Designing a minibinder against a clostridial DUF370 protein

The target is a DUF370 domain-containing protein from Clostridia.

Target sequence: MALSEKYTSNWSYMYVHIGSDISVPAHWIIGIFDCDQITLSKESVRFIAEAEASNRLNWLTNRVPRSVVVTMDRVYFTPVTTATLRARCYGAKR

Starting binder: PISLKEALKKYLKAALEFYKNNPGKFKEEKEIIDKDGVKKVFPFLIKREEDRKRAIKFIEEMLKEL

Structure prediction before any mutation:
């Protein structure tokens, strides 16, 4: 019996749209946190510039991000709110 | 309010502790608000031990770079 195939089939077909044209498998998502309490400062601008060089941090918006989505291989800064992302994670089971 | 880099570090440290201490146990979302009022959401769609180990490795690598 292919338990690993049965185990992964439902989750591998559940993609979550996290902003821009990017969708990730739901089971890749490690965590989501809210940016509404974060102050963008000169230190944050430098961090963004360094992040774009690293391939591990991806900026999905030209605007102030509403959420950070951490996956198994990178971190995304997205304009989608944490509430919307949570709904998408659970709504993907429809 | 805190900077984006500091917030990311705090979230990664909390996520690291969470995944290290909870092998294979979470099938439901866990929501945490820290002392700075920053809302953390750990949606638990990770059901495989291999995926948990990959998450831990990624978080540890990120913390070394930050």

All structures and binding outcomes here are computed predictions, with no experiment behind them.

1. In the starting binder, P1 grazes target Q37 and T39, D51 in helix 2 rests on target M72, and L66 meets target F47. Suppose someone swaps in P1→N/D51→Y/L66→T. Would that upgrade predicted binding? No, it is a large downgrade. The variant has no reliable placement on the target. Tyrosine may crowd position 51, or threonine may cover F47 poorly, but the effects cannot be separated.

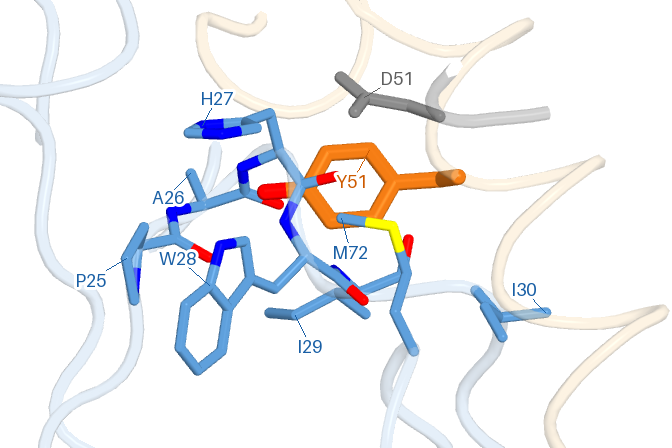
D51→Y overlaid on the earlier pose near target H27, I30 and M72, with the old side chain gray, the new one orange and target residues blue. In every panel, a dashed line is a polar contact in that particular model; the text goes by what most predictions agree on, which may be fewer bonds.

2. Binder Y11 in helix 1 lies against target F33, and loop residue L45 against target A26 and H27. Would Y11→F/L45→F tighten or loosen the modelled grip? Tighten it, and this variant becomes the current lead. F11 touches target G31, F33 and V70, while F45 finds no steady partner. Shedding the hydroxyl probably suits the nonpolar patch around position 11, though neither replacement is tested alone here.

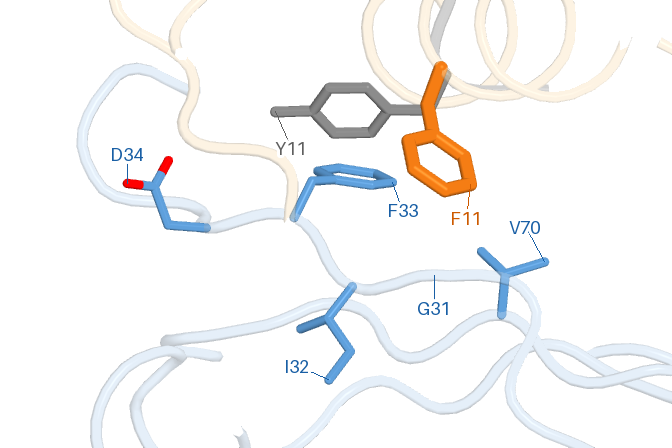
Y11→F beside target G31, F33 and V70.

3. Binder K39 in strand 2 pairs its backbone with target D34, while D51 and A55 in helix 2 touch target M72 and I30, respectively. With K39→T/D51→E/A55→Q, is the binder predicted to become less sticky? Yes, far less sticky. No dependable bound arrangement emerges. The longer polar side chains at 51 and 55 may not fit where the helix approaches nonpolar target residues.

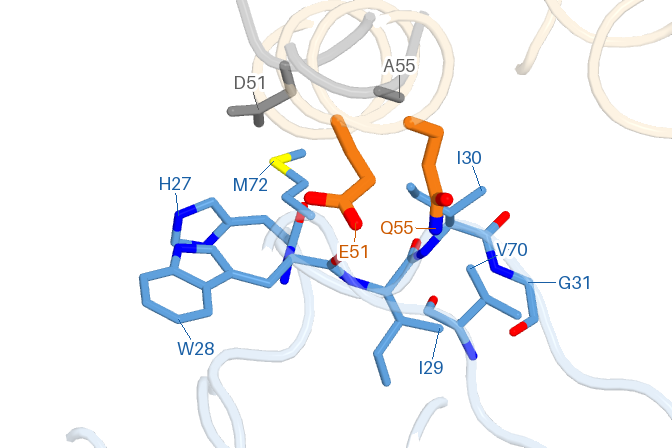
A55→Q/D51→E overlaid on the earlier pose near target I30 and M72.

4. Binder L8 in helix 1 contacts target F33 and F47, loop residue E28 has no steady partner, and F58 in helix 2 lies along target T71 through V75. After L8→V/E28→H/F58→Y, should we expect the binder to attach better? No, it is predicted to attach far less well. Its position is uncertain, but valine may leave a hydrophobic gap, and tyrosine's hydroxyl may be hard to accommodate.

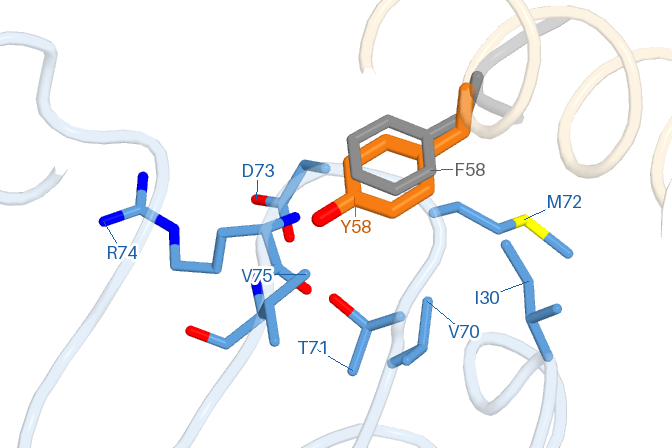
F58→Y overlaid on the earlier pose beside target V70 through V75.

5. Binder K39 rests against target D34 and hydrogen-bonds to it through the backbone. Is K39→Q likely to gain or lose affinity? Likely neither: predicted affinity holds, and the current lead stays. Q39 keeps the backbone bonds and adds a hydrogen bond to target T82, while binder E29 loses its packing against target R86. The lysine's charge appears dispensable, as one would expect for backbone pairing.

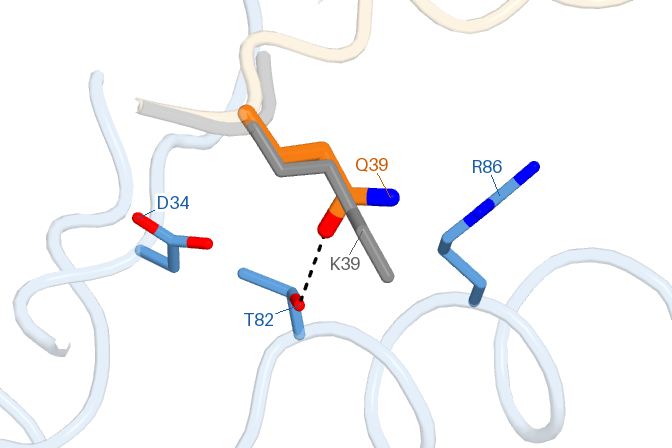
K39→Q with target D34, T82 and R86.

6. Next along the strand, binder K40 only brushes target I32 and F33. Would swapping the current lead for the K40→L variant improve predicted binding? No, it is a lateral change and is not kept. L40 settles against target F33, and binder I46 reaches target I30. However, binder K39 loses packing on target D34 and nears the like-charged target R86, so gains and costs may cancel.

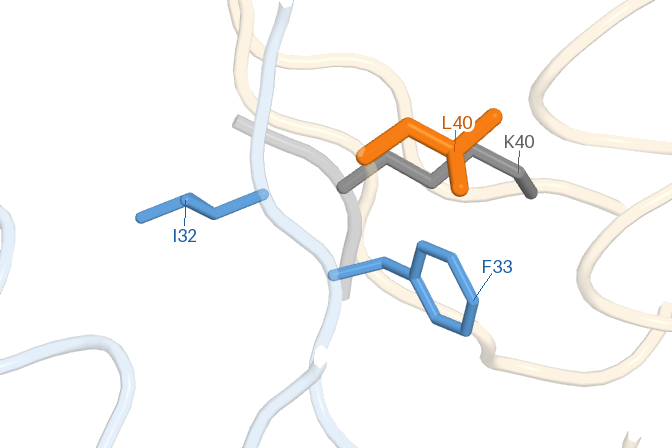
K40→L beside target I32 and F33.

7. Binder loop residue R48 makes only glancing contact with target H27. Suppose it is trimmed by R48→A. Would that be a predicted upgrade? No, a large downgrade, with no trustworthy bound structure. So light a contact does not explain the loss. Arginine may support the loop's shape or the binder's charge balance, a reminder that contacts alone can understate a residue's importance.

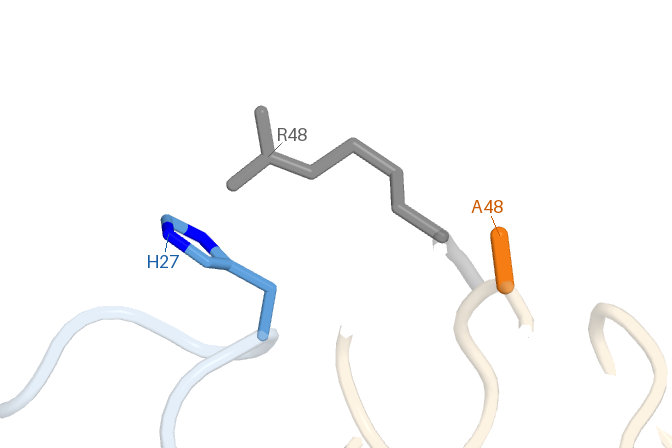
R48→A overlaid on the earlier pose near target H27.

8. Binder loop residue E29 forms a salt bridge with target R86, and binder F58 lines target T71 through V75. Would E29→Q/F58→Y tighten or loosen the computed grip? Loosen it greatly. Q29 touches target R86 and Y90 but, being neutral, cannot form the bridge. Y58 keeps most of the old contacts but loses target V75. Either loss could contribute.

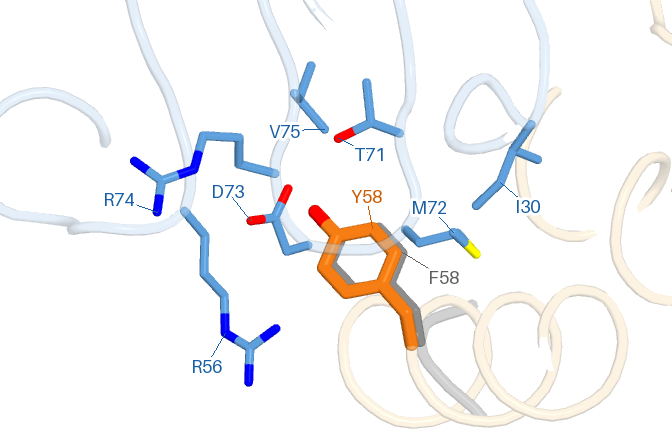
F58→Y with target I30, R56 and T71 through V75.

9. Binder I2 pairs its backbone with target T39, A7 in helix 1 sits against target F33 and I38, and R48 skims target H27. With I2→L/A7→M/R48→V, does the modelled binder become less sticky? Yes, much less, and it cannot be placed with confidence. Losing R48 may be enough, given round 7, although methionine could also overfill the space that alanine occupies.

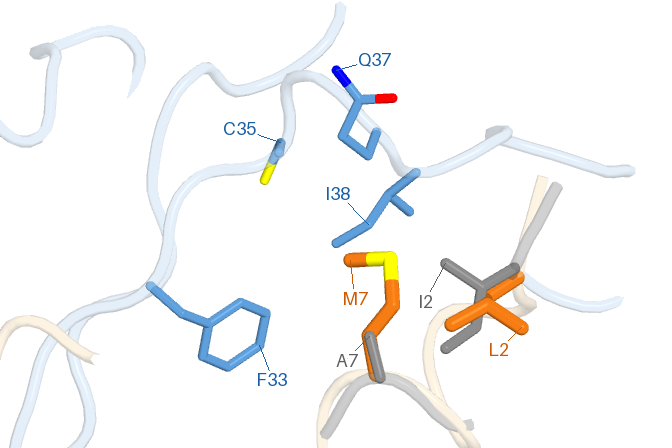
A7→M/I2→L overlaid on the earlier pose near target F33, Q37 and I38.

10. Binder loop residue D36 grazes target Q37, while in helix 2, F58 lines target T71 through V75 and I59 touches target I30. After D36→L/F58→Y/I59→L, is the binder predicted to attach better? No, less well. L36 has no lasting contact, and L59 still meets target I30. Y58 reaches I30 too, but gives up target T71, R74 and V75. The hydroxyl may displace the ring, though its effect is not isolated.

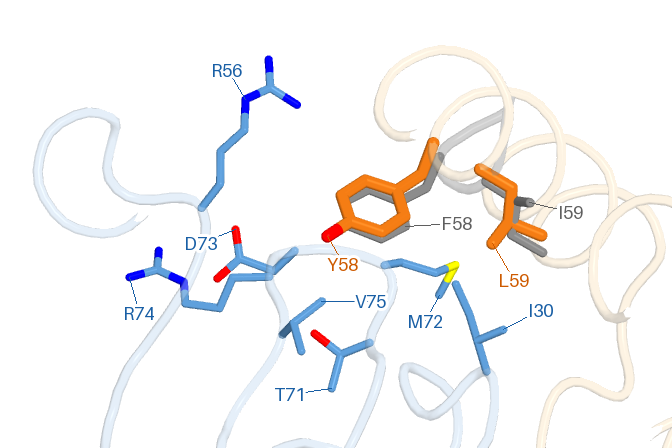
F58→Y/I59→L near target I30, M72 and D73.

11. Binder F11 covers target G31, F33 and V70, and binder D51 touches target M72. Is F11→Y/D51→M likely to gain or lose affinity? It is predicted to lose a great deal, leaving no reliable contacts to inspect. The starting binder adopts a bound pose with Y11, so suspicion falls more on D51→M, though both may cost something.

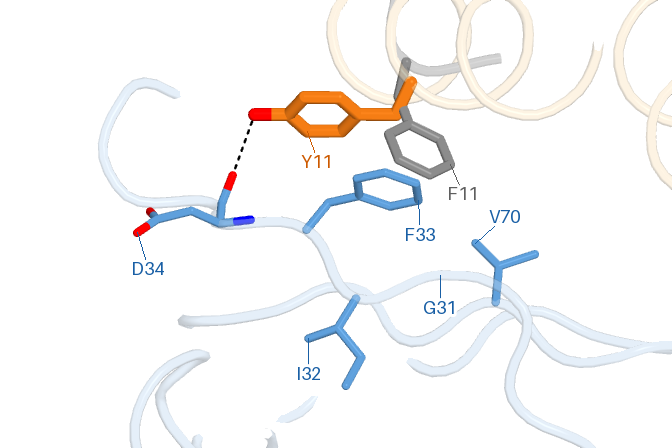
F11→Y beside target G31, F33 and V70.

12. Binder loop residue F44 leans on target C89, and binder D51 on target M72. Would trading the current lead for F44→G/D51→N improve predicted binding? No, it is a severe setback, with no settled placement. Glycine removes the ring and may make the loop too flexible, while asparagine removes a charge that might matter.

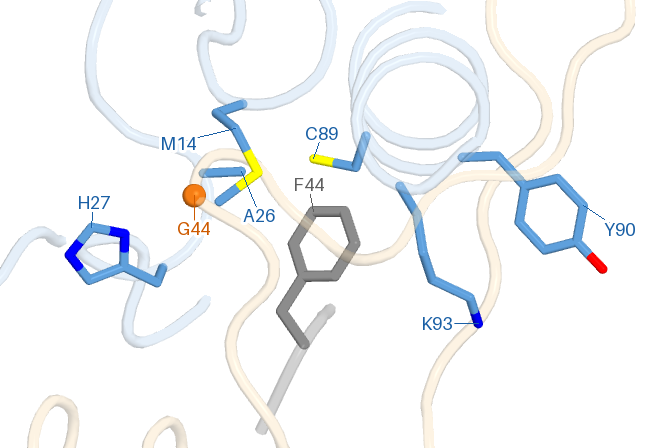
F44→G overlaid on the earlier pose near target C89, Y90 and K93.

13. Binder M62 in helix 2 lies against target R56, while F44 and D51 meet target C89 and M72 as before. Suppose someone swaps in F44→G/D51→N/M62→L. Would that upgrade computed binding? No, it is a steep downgrade, and the arrangement is again uncertain. The replacements shared with round 12 probably suffice to explain this, so we learn only that leucine at 62 does not rescue them.

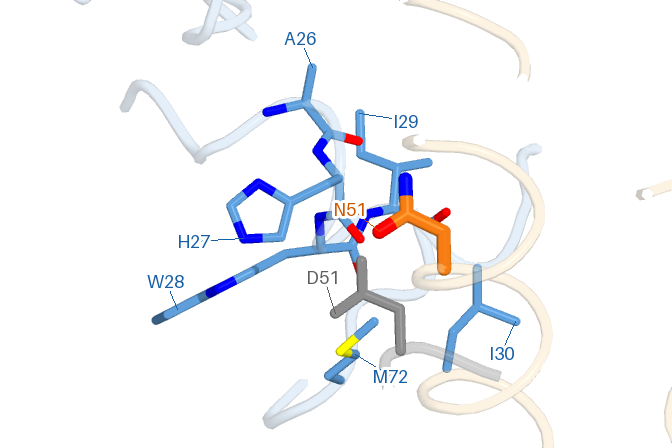
D51→N overlaid on the earlier pose near target H27, I30 and M72.

14. Binder P1 brushes target T39, while K39 and V41 in strand 2 pair their backbones with target D34 and I32. Would P1→Q/K39→Y/V41→I tighten or loosen the predicted grip? Tighten it, making this the current lead. Y39 rests on target F33, Q1 and I41 touch the target only lightly, and both old pairings disappear, as does binder Y19's hold on target I30. Elsewhere, binder K27 gains a hydrogen bond to target K93, and binder E28 and E29 bond to target Y90. The strand seems to resettle, bringing that loop closer, but no single replacement can take the credit.

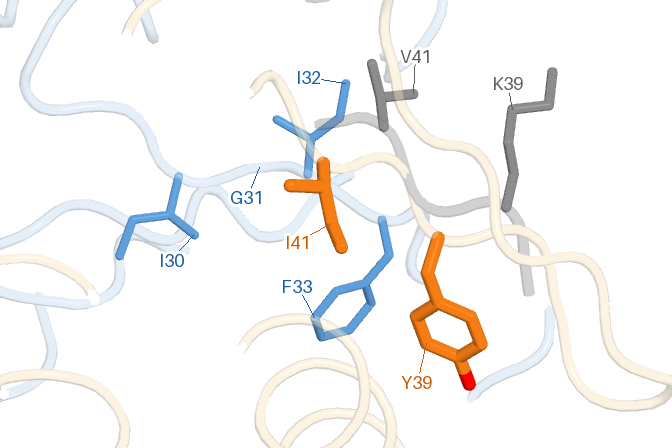
K39→Y/V41→I beside target I30 through F33, with the old binder overlaid on the new pose.

15. Binder V38 in strand 2 skims target I32 through D34, and Y39 touches target F33. Binder F45 now contacts target A26, H27, I29, C89, A92 and K93. With V38→Y/Y39→A/F45→Q, is the binder expected to become less sticky? Yes, less sticky. Y38 reaches target Q37, but A39 hardly meets the target and Q45 retains only target A26. Lost hydrophobic packing at 39 and 45 is a plausible cause.

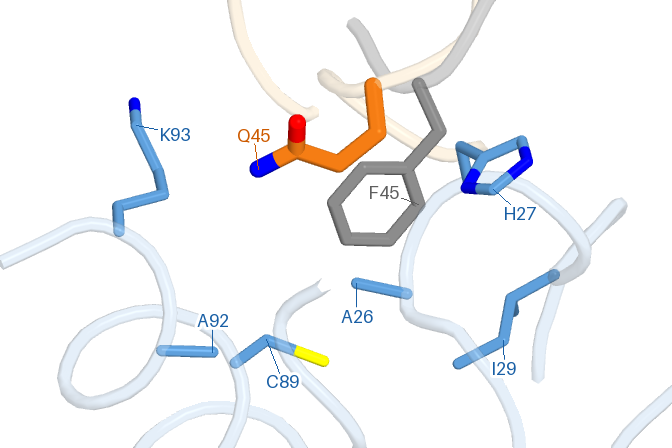
F45→Q with target A26, I29, C89 and K93.

16. In the current lead, F45 still spans the target patch from A26, H27 and I29 to C89, A92 and K93. After F45→L, does the modelled binder attach better? Yes, it attaches better and becomes the current lead. L45 keeps target A26, I29 and C89, and binder L4 gains a backbone bond with target T39. Leucine may fit more comfortably than the ring while staying hydrophobic, unlike glutamine. This suggests that round 2's gain comes from F11, although the surroundings have since changed.

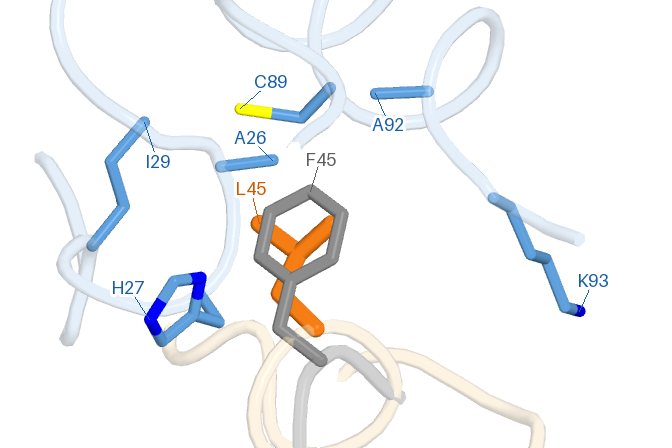
F45→L with target A26, I29 and C89.

17. Binder I2 pairs its backbone with target Q37 and T39 and nestles against target I38, while binder Y39 meets target F33. Is I2→E/Y39→K likely to gain or lose affinity? A large loss is predicted, with no convincing bound pose. Glutamate puts a charge beside nonpolar I38, and lysine removes an aromatic contact. Earlier leads tolerate K39, which points toward I2→E without proving it responsible.

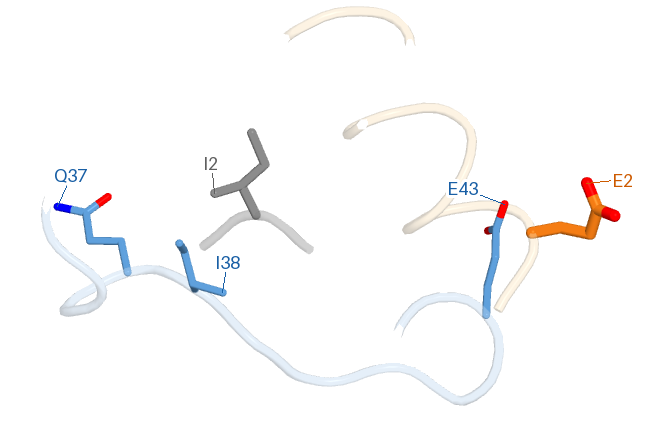
I2→E overlaid on the earlier pose near target Q37, I38 and E43.

The best design overall comes from round 16 and is predicted to bind far better than the start, with a confidently modelled interface. It carries P1→Q/Y11→F/K39→Y/V41→I, with position 45 back to leucine.

Final binder: QISLKEALKKFLKAALEFYKNNPGKFKEEKEIIDKDGVYKIFPFLIKREEDRKRAIKFIEEMLKEL

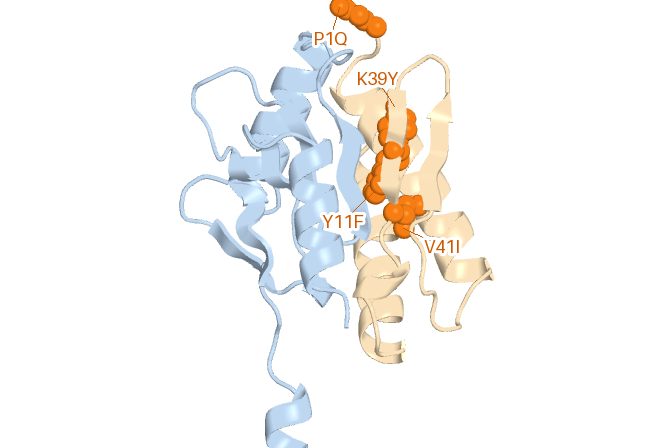
The whole final complex, with the target pale blue, the binder pale orange and side chains that differ from the start as orange spheres.

The predictions favor a binder that covers the target's nonpolar surface around I30, F33, I38 and F47. Binder I2, L4, A7, L8 and F11 supply much of that cover, joined by A55, I59, M62 and L66, while F58 lies along target T71 through R74. The better designs have phenylalanine at 11 and 58 and a small alanine at 7 and 55, though these preferences come from combined replacements.

Along the binder's second strand and the loop after it, the predictions favor aromatic Y39 together with I41, backbone pairing from K40 and F42 to target I32 and I30, and hydrophobic F44 and L45 near target C89. At 45, leucine outperforms phenylalanine in a direct comparison. Binder K5, E29 and E65 add salt bridges to target E43, R86 and R56, respectively.

The predictions also favor keeping binder R48 and D51 despite their modest contacts: R48→A alone is very costly, and every variant that alters D51 fares far worse. On the less certain evidence of combined replacements, they argue against a negative charge at 2, a neutral side chain at 29, glycine at 44, a polar side chain at 45 and tyrosine at 58.